Substitutions in a minibinder against a LAGLIDADG endonuclease

The surface covered by this binder was a largely helical patch on a LAGLIDADG endonuclease from a sordariomycete fungus, with exposed hydrophobic side chains bordered by loops and acidic residues. None of the binders was made or assayed, and all structures and binding effects were computed.

Target sequence: MQLKEHLTLEGLQKIINIKATLNFGLSEELQLMFPETIPVPRPLALNEGRETLEIPHSQWIAGFASAEGSFSVSLDKDIFKSLLFKITQHKIDEVLLTAIREYFNCGYCYLRKKENVIDFKTTKFSEINEIIIPFFINNPILGVKSLDFNDWCLVSEIVKKGEHKSEKGTLKIREIQRGMNRGRSKKIVS

Starting 88-residue binder: SREREERIVRNYLGQFIWLRRHGFLRPAERVFDILIEAAREDRELAEAIRELLERAGGISFEEFARRYFSGDEELVERYVREFERALQ

The predicted pose of the binder on its target:
Amino acid sequence: MQLKEHLTLEGLQKIINIKATLNFGLSEELQLMFPETIPVPRPLALNEGRETLEIPHSQWIAGFASAEGSFSVSLDKDIFKSLLFKITQHKIDEVLLTAIREYFNCGYCYLRKKENVIDFKTTKFSEINEIIIPFFINNPILGVKSLDFNDWCLVSEIVKKGEHKSEKGTLKIREIQRGMNRGRSKKIVS
Amino acid sequence: SREREERIVRNYLGQFIWLRRHGFLRPAERVFDILIEAAREDRELAEAIRELLERAGGISFEEFARRYFSGDEELVERYVREFERALQ
């Protein structure tokens, strides 16, 4: 309830820009899929009055998270340590990453002040297996990154079965991780 | 089937519009870049973009690009060129 009213107020404040940029040929279907089609000024900095941003649906962030997300396997002395899903952005877009963290309801945001970037990260296996993987299965990733996601999921299955603790599972995870880090684009078969 | 491509296009165009609406212009452009890069290498995805825009608004890709990138003619020309090439 409050979310709709909050978004409506911000939308109304941008009405003049809205009418200037709308394509009058847009159908009802496009309007329903893209309820507001107006360019707005660059997002406010972290310390301005926009501390929360509501994301309406999972598919609404899928393109951004797919475009900017990374999937990696962390090893400690060649032994499986964790899976990592990370999004890195310039700090000016911290509100967006905070909204993504709140949408997933998992992971954390960390500001790398010296580099002027903000990271969204999740490494907890239950969150990856129960939230992140199902999200990207339902919202497909494009390009070579999809192969990294598939390999990441294979590692997740090994860990889920407890096989990462065996010598065979350890070797399998190392093999997968090496494949993820090398010129994967050469392995996409047309 | 085209159903998979339509889902991808809806996701990416939906996020592009949403991000622009909320002032995240750099992330919005990044999302759009990824979709167009993928369409350049996947004619079925390029066709899905064209069909969605036609069905949803009766507009061409060029009309869409000029509307959303009107302040950057070089970018519009690049997107249009890449998209038209993808449909060939």

The binder's first helix lay across target Trp60, Gly63 and Phe64. The following loop and second helix covered target Asp93, Leu96 and Ala67, while binder Ile8, Tyr12 and Ala38 met target Leu142. Each variant was compared with the parent sequence, the best design up to that point, and its substitutions were carried forward only if it improved on that parent.

Consider Gly14Asp/Arg20Tyr. Predicted affinity was neither raised nor lowered. Binder position 14 had no stable contact as either residue, and Tyr20, like the arginine, only grazed target Val40.

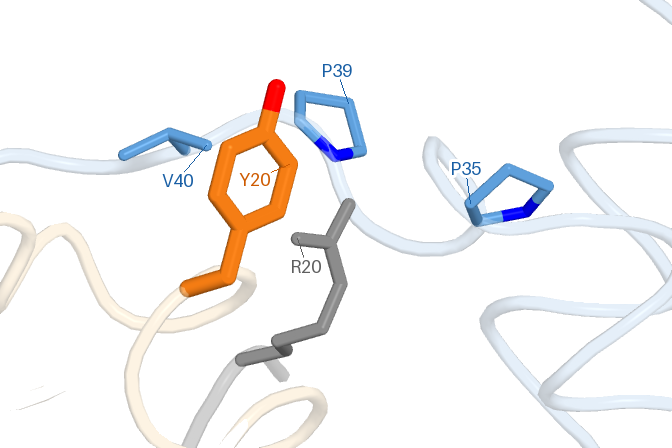
Arg20Tyr near target Pro35, Pro39 and Val40, with the old side chain gray, the new one orange and target residues blue. Only one of the repeated predictions is pictured each time, with dashes for its possible hydrogen bonds; the discussion ignores those that don't recur across predictions.

In the variant Trp18Phe/Arg21Glu, predicted binding was enhanced, and it became the parent sequence. Binder Phe18 kept tryptophan's contacts with target Leu53 and Trp60, gave up Ile55, Pro56 and Leu96, and reached Pro41. Position 21 remained peripheral. The smaller ring may have let the helix settle differently, as binder Phe24 gained target Val95, but neither substitution was tested alone.

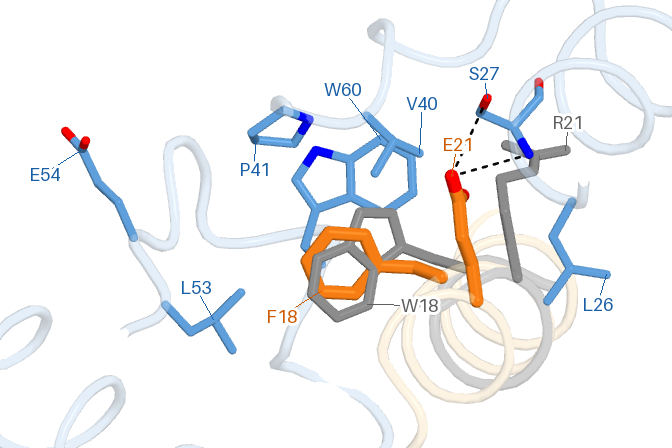
Trp18Phe/Arg21Glu with target Leu26, Val40, Pro41, Leu53 and Trp60.

For Pro27Phe/Ile59Ala, the prediction was a steep decline from the parent. No reliable complex emerged. Binder Pro27 had nestled against target Phe64, Asp93 and Leu96, where a phenyl ring may have been too bulky. Ile59 had no lasting target contact, though shortening it could have affected the binder's fold.

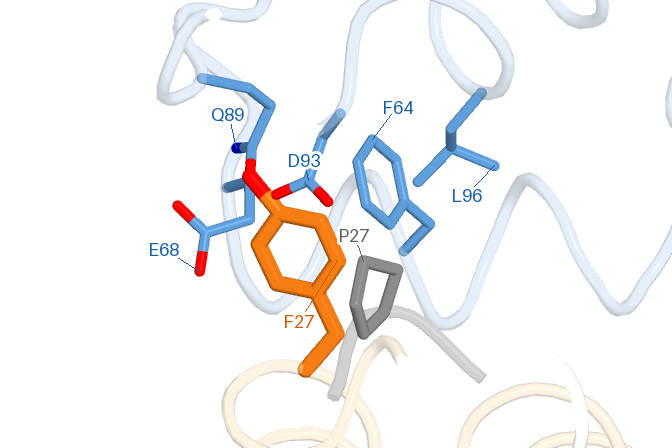
Pro27Phe with target Phe64, Asp93 and Leu96.

Relative to the parent, Asn11Gly/Leu13Val seemed to strongly disfavor complex formation in the model. The binder could not be placed with confidence. Its Asn11 had only brushed target Gln59 and Leu13 had no stable contact, so the contacts explained little. Glycine and valine both form helices less readily, which may have weakened the first helix.

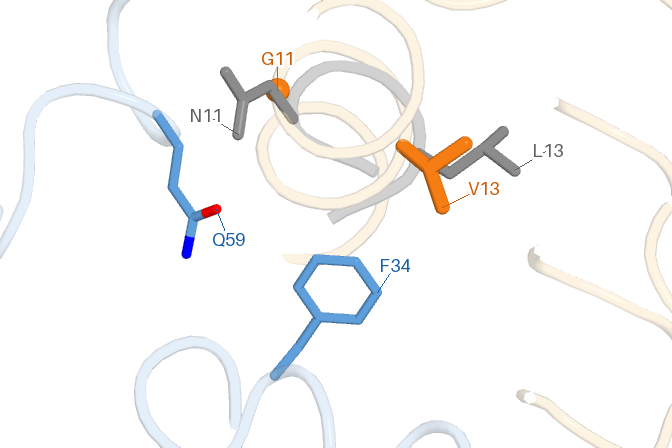
Asn11Gly/Leu13Val with target Phe34 and Gln59.

With Leu19Val/Glu63Leu, predicted affinity was sharply lowered. The binding mode became uncertain. Binder Leu19 had rested on target Phe64 and Leu96, which the shorter, branched valine perhaps could not reach. Binder Glu63 lay outside the interface, but its replacement may also have contributed.

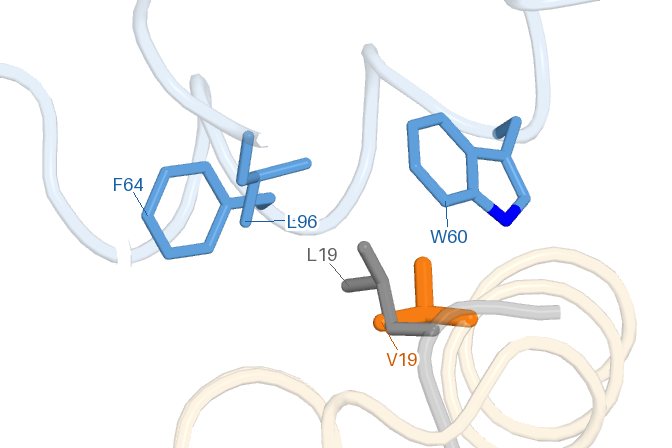
Leu19Val with target Trp60, Phe64 and Leu96.

In Arg7Lys/Phe24His, modelled binding was greatly diminished. No dependable pose was found. Binder Arg7 had hydrogen-bonded to the backbone of target Asn138, and Phe24 had covered target Leu53, Asp93, Val95 and Leu96. A polar imidazole plausibly suited that mostly hydrophobic patch poorly, although the two effects were not separated.

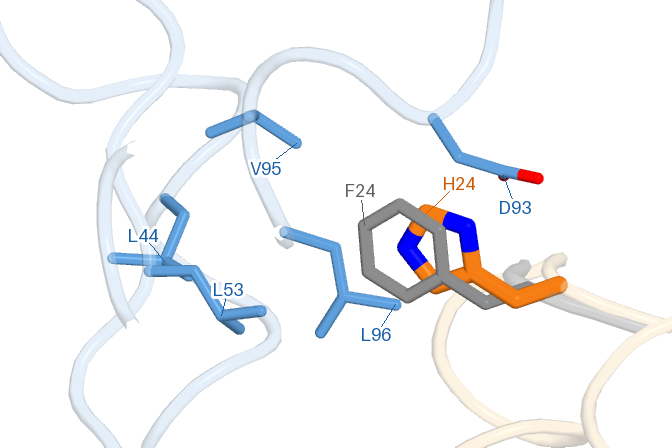
Phe24His with target Leu53, Asp93, Val95 and Leu96.

For Gln15Ser/His22Gln, the prediction was a large improvement, and this variant became the parent. Binder Gln15 had lain against target Trp60, Ile61 and Gly63. Ser15 stayed on Trp60 and Gly63 and hydrogen-bonded to the backbone of Trp60 and Phe64. Position 22 exchanged one set of glancing contacts for another. As the binder shifted, its Arg4 reached target Pro140, and its Asn11 and Tyr12 formed hydrogen bonds to target Asn139 and the Leu142 backbone, respectively. The short serine may have allowed the helices to approach more closely, though the gain belonged to the pair.

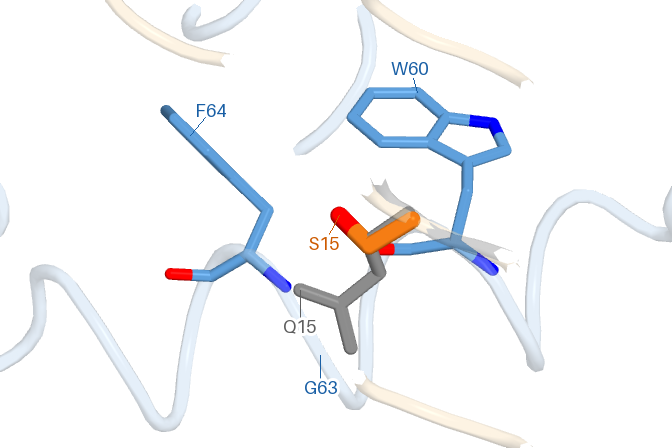
Gln15Ser with target Trp60, Gly63 and Phe64, the old binder laid onto the new pose.

Ile8Leu/Leu13Ile seemed to leave modelled complex formation unaffected. Binder Leu8 covered target Pro140 and Leu142 just as isoleucine had, suggesting that either isomer served. Position 13 still made no stable contact.

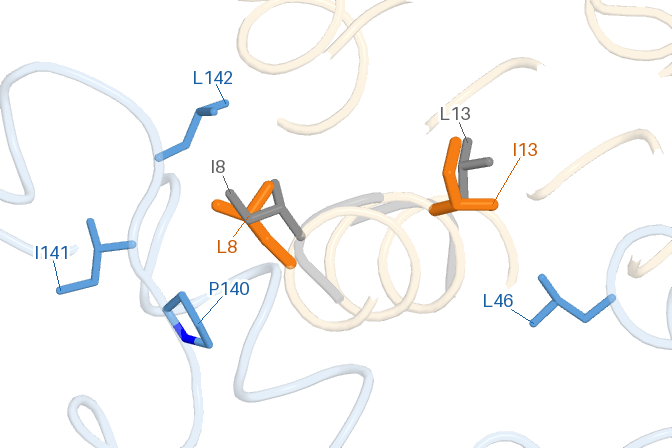
Ile8Leu/Leu13Ile with target Leu46, Pro140, Ile141 and Leu142.

Consider Leu13Met/Ala56Gln. Predicted affinity stayed about level. Binder Met13 remained off the target, and Gln56 gained only a fleeting touch of target Leu46 and Asn47.

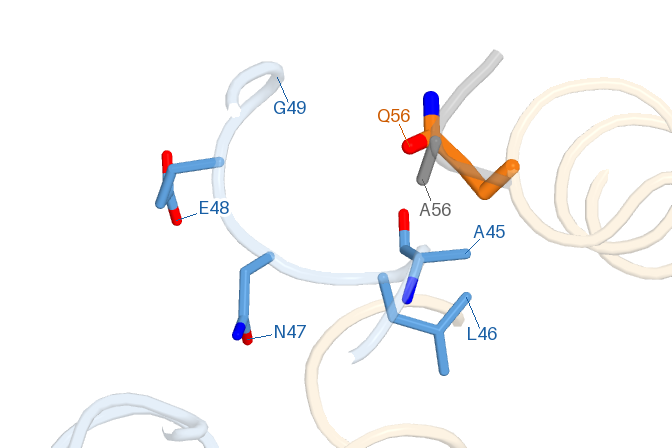
Ala56Gln near target Leu46 and Asn47.

In Ile34Met/Arg55Gln, predicted binding was preserved. Methionine took over isoleucine's nonpolar contact with target Ala67. Binder Arg55 had already lost its starting salt bridge to target Glu29, and glutamine found no partner either.

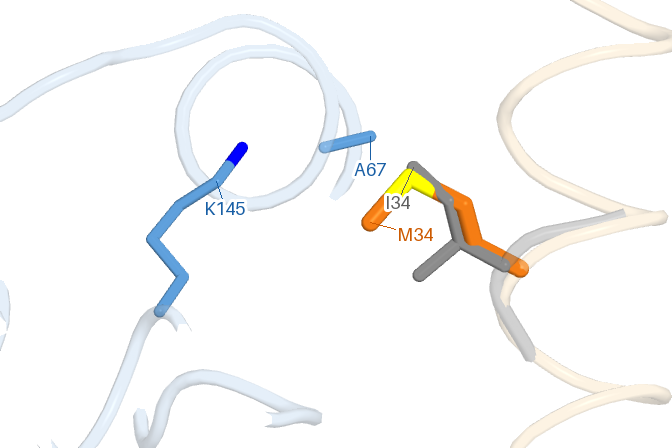
Ile34Met with target Ala67 and Lys145, the old binder laid onto the new pose.

For Leu35Asn/Arg67Tyr, the prediction was a decline from the parent. Binder Leu35 had pressed against target Leu142, which the polar asparagine scarcely reached. Tyr67 made a new contact with target Ile15, but the binder adopted a different pose. Lost hydrophobic cover over Leu142 was one plausible cause.

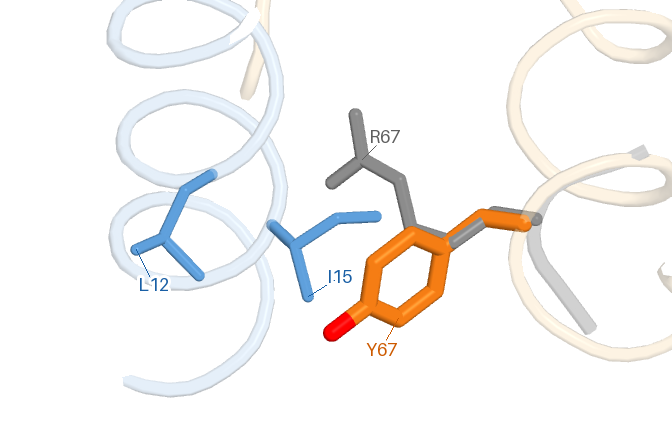
Arg67Tyr with target Leu12 and Ile15, the old binder laid onto the new pose.

Relative to the parent, Arg7Glu/Ile17Trp was predicted to disfavor complex formation. Glutamate lost arginine's hydrogen bond to the target Asn138 backbone, and the bond from binder Asn11 to target Asn139 also disappeared. Trp17 reached target Glu29 and Met33, where isoleucine had made no stable contact. That added packing apparently did not make up for the lost polar bonds.

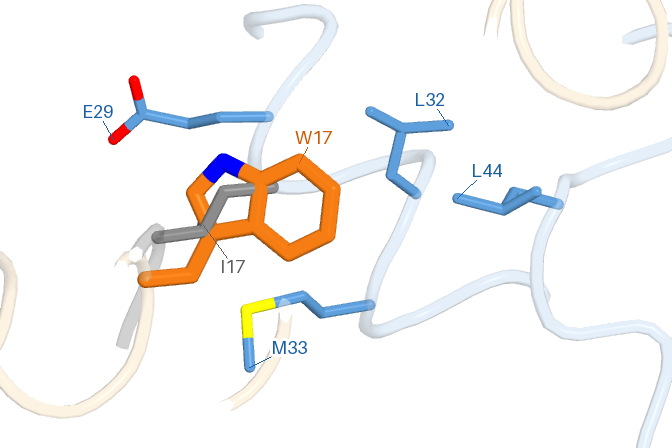
Ile17Trp with target Glu29 and Met33, the old binder laid onto the new pose.

With Gly23Ala/Phe64Val, predicted affinity neither rose nor fell. Binder Ala23 just grazed target Asn47, and binder position 64 stayed out of contact. Binder Tyr12 moved its backbone hydrogen bond from target Leu142 to Ala67 without evident benefit.

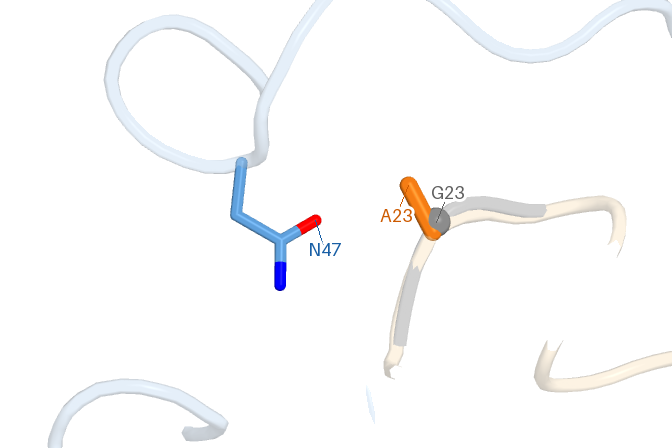
Gly23Ala near target Asn47, the old binder laid onto the new pose.

In Gln22Phe/Leu45Asp, predicted binding was severely diminished. No credible complex was obtained. Binder Gln22 had only skimmed target Ile15 and Lys19, whereas Leu45 had lain against target Leu142. A carboxylate beside that leucine was probably costly, though the bulk of Phe22 could also have interfered.

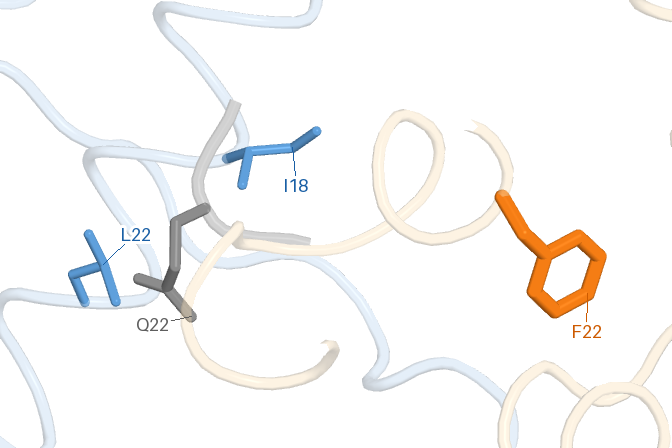
Gln22Phe with target Ile18 and Leu22, the variant laid onto the earlier design's pose.

For Ala38Gly/Leu52Val, the prediction was an improvement, and both substitutions were carried forward. Removing the methyl group at binder position 38 loosened its contact with target Leu142, while position 52 had no stable contact before or after. Binder Tyr12 traded its bond to the Leu142 backbone for one to target Ser66 and regained Gly63, and binder Arg4 bonded to the target Ile141 backbone. Smaller side chains perhaps permitted a better seating, but the local contacts did not explain the gain.

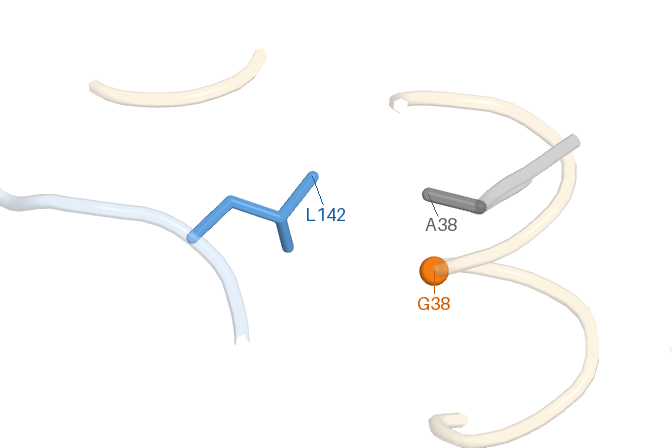
Ala38Gly with target Leu142.

Gly14Leu/Pro27Asn seemed to leave modelled complex formation unchanged. Binder Leu14 reached target Phe34, Gln59 and Trp60, where glycine had made only light contacts. Asn27 retained target Leu96 and hydrogen-bonded to target Gln89 and Asp93. Position 27 thus accepted a compact polar residue, consistent with size having been phenylalanine's difficulty.

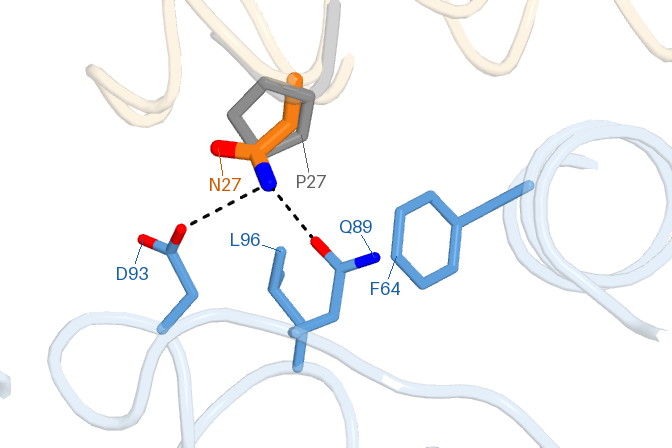
Pro27Asn with target Gln89, Asp93 and Leu96, the old binder laid onto the new pose.

Consider Leu19Met/Phe24Val. Predicted affinity was about the same. Binder Met19 lost target Trp60 but kept Phe64 and Leu96, while Val24 kept only Leu96 of phenylalanine's partners. Alongside the earlier variants, this suggested that position 19 needed reach, and that nonpolar character mattered more than a ring at position 24.

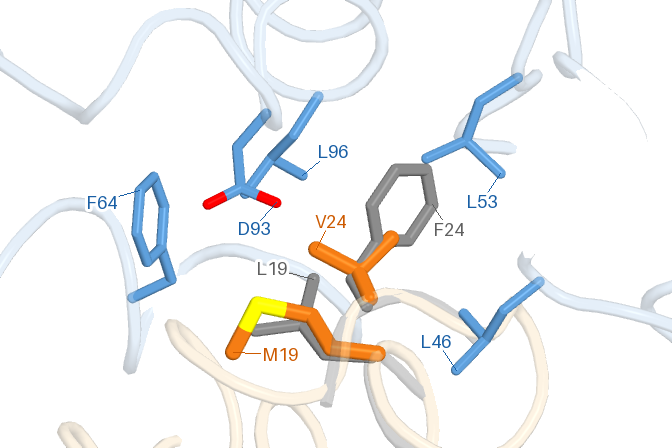
Leu19Met/Phe24Val with target Phe64, Asp93 and Leu96, the old binder laid onto the new pose.

In Phe18Val/Glu21Met, computed binding was preserved. Binder Val18 still met target Trp60, phenylalanine's only remaining partner, and position 21 stayed out of contact. An aromatic residue appeared unnecessary at position 18.

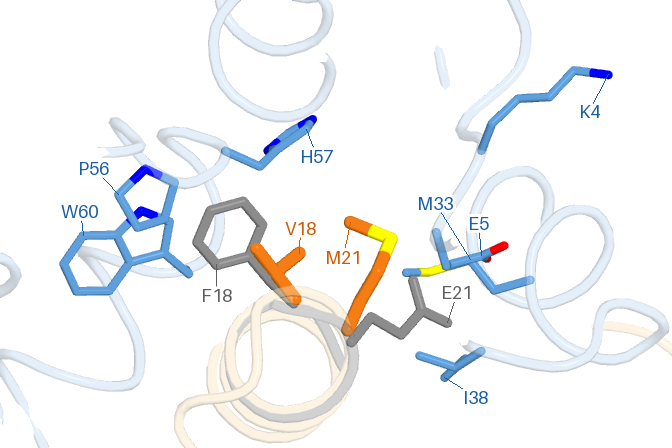
Phe18Val/Glu21Met with target Pro56, His57 and Trp60, the old binder laid onto the new pose.

The best design carried Gln15Ser/Trp18Phe/Arg21Glu/His22Gln/Ala38Gly/Leu52Val. It was predicted to bind far better than the starting binder, with a confidently modelled interface.

Final sequence: SREREERIVRNYLGSFIFLREQGFLRPAERVFDILIEGAREDRELAEAIREVLERAGGISFEEFARRYFSGDEELVERYVREFERALQ

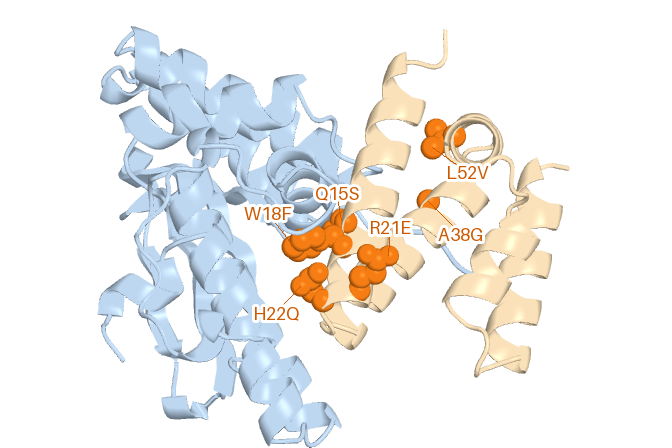
The whole final complex, with the target pale blue, the binder pale orange and side chains differing from the start as orange spheres.

Taken together, the predictions favored hydrophobic cover of two target patches. Around target Trp60, Phe64 and Leu96, they favored phenylalanine or valine at binder position 18, leucine or methionine at 19, a nonpolar residue at 24 and a compact one at 27. Around target Leu142, they favored aliphatic residues at binder positions 8, 35 and 45, with glycine at 38. Between the patches, binder Ser15 bonded to the target helix backbone and Tyr12 to target Ser66. At the edges, binder Arg7 and Asn11 bonded to target Asn139, and binder Arg30 paired with target Glu68.

Because substitutions came in pairs, the warnings remained inferences. The predictions argued against polar or charged groups at binder positions 24, 35 and 45, a bulky ring at 27, valine at 19, and replacing Arg7 or Asn11. Extra contacts at the rim did not by themselves bring better predicted binding.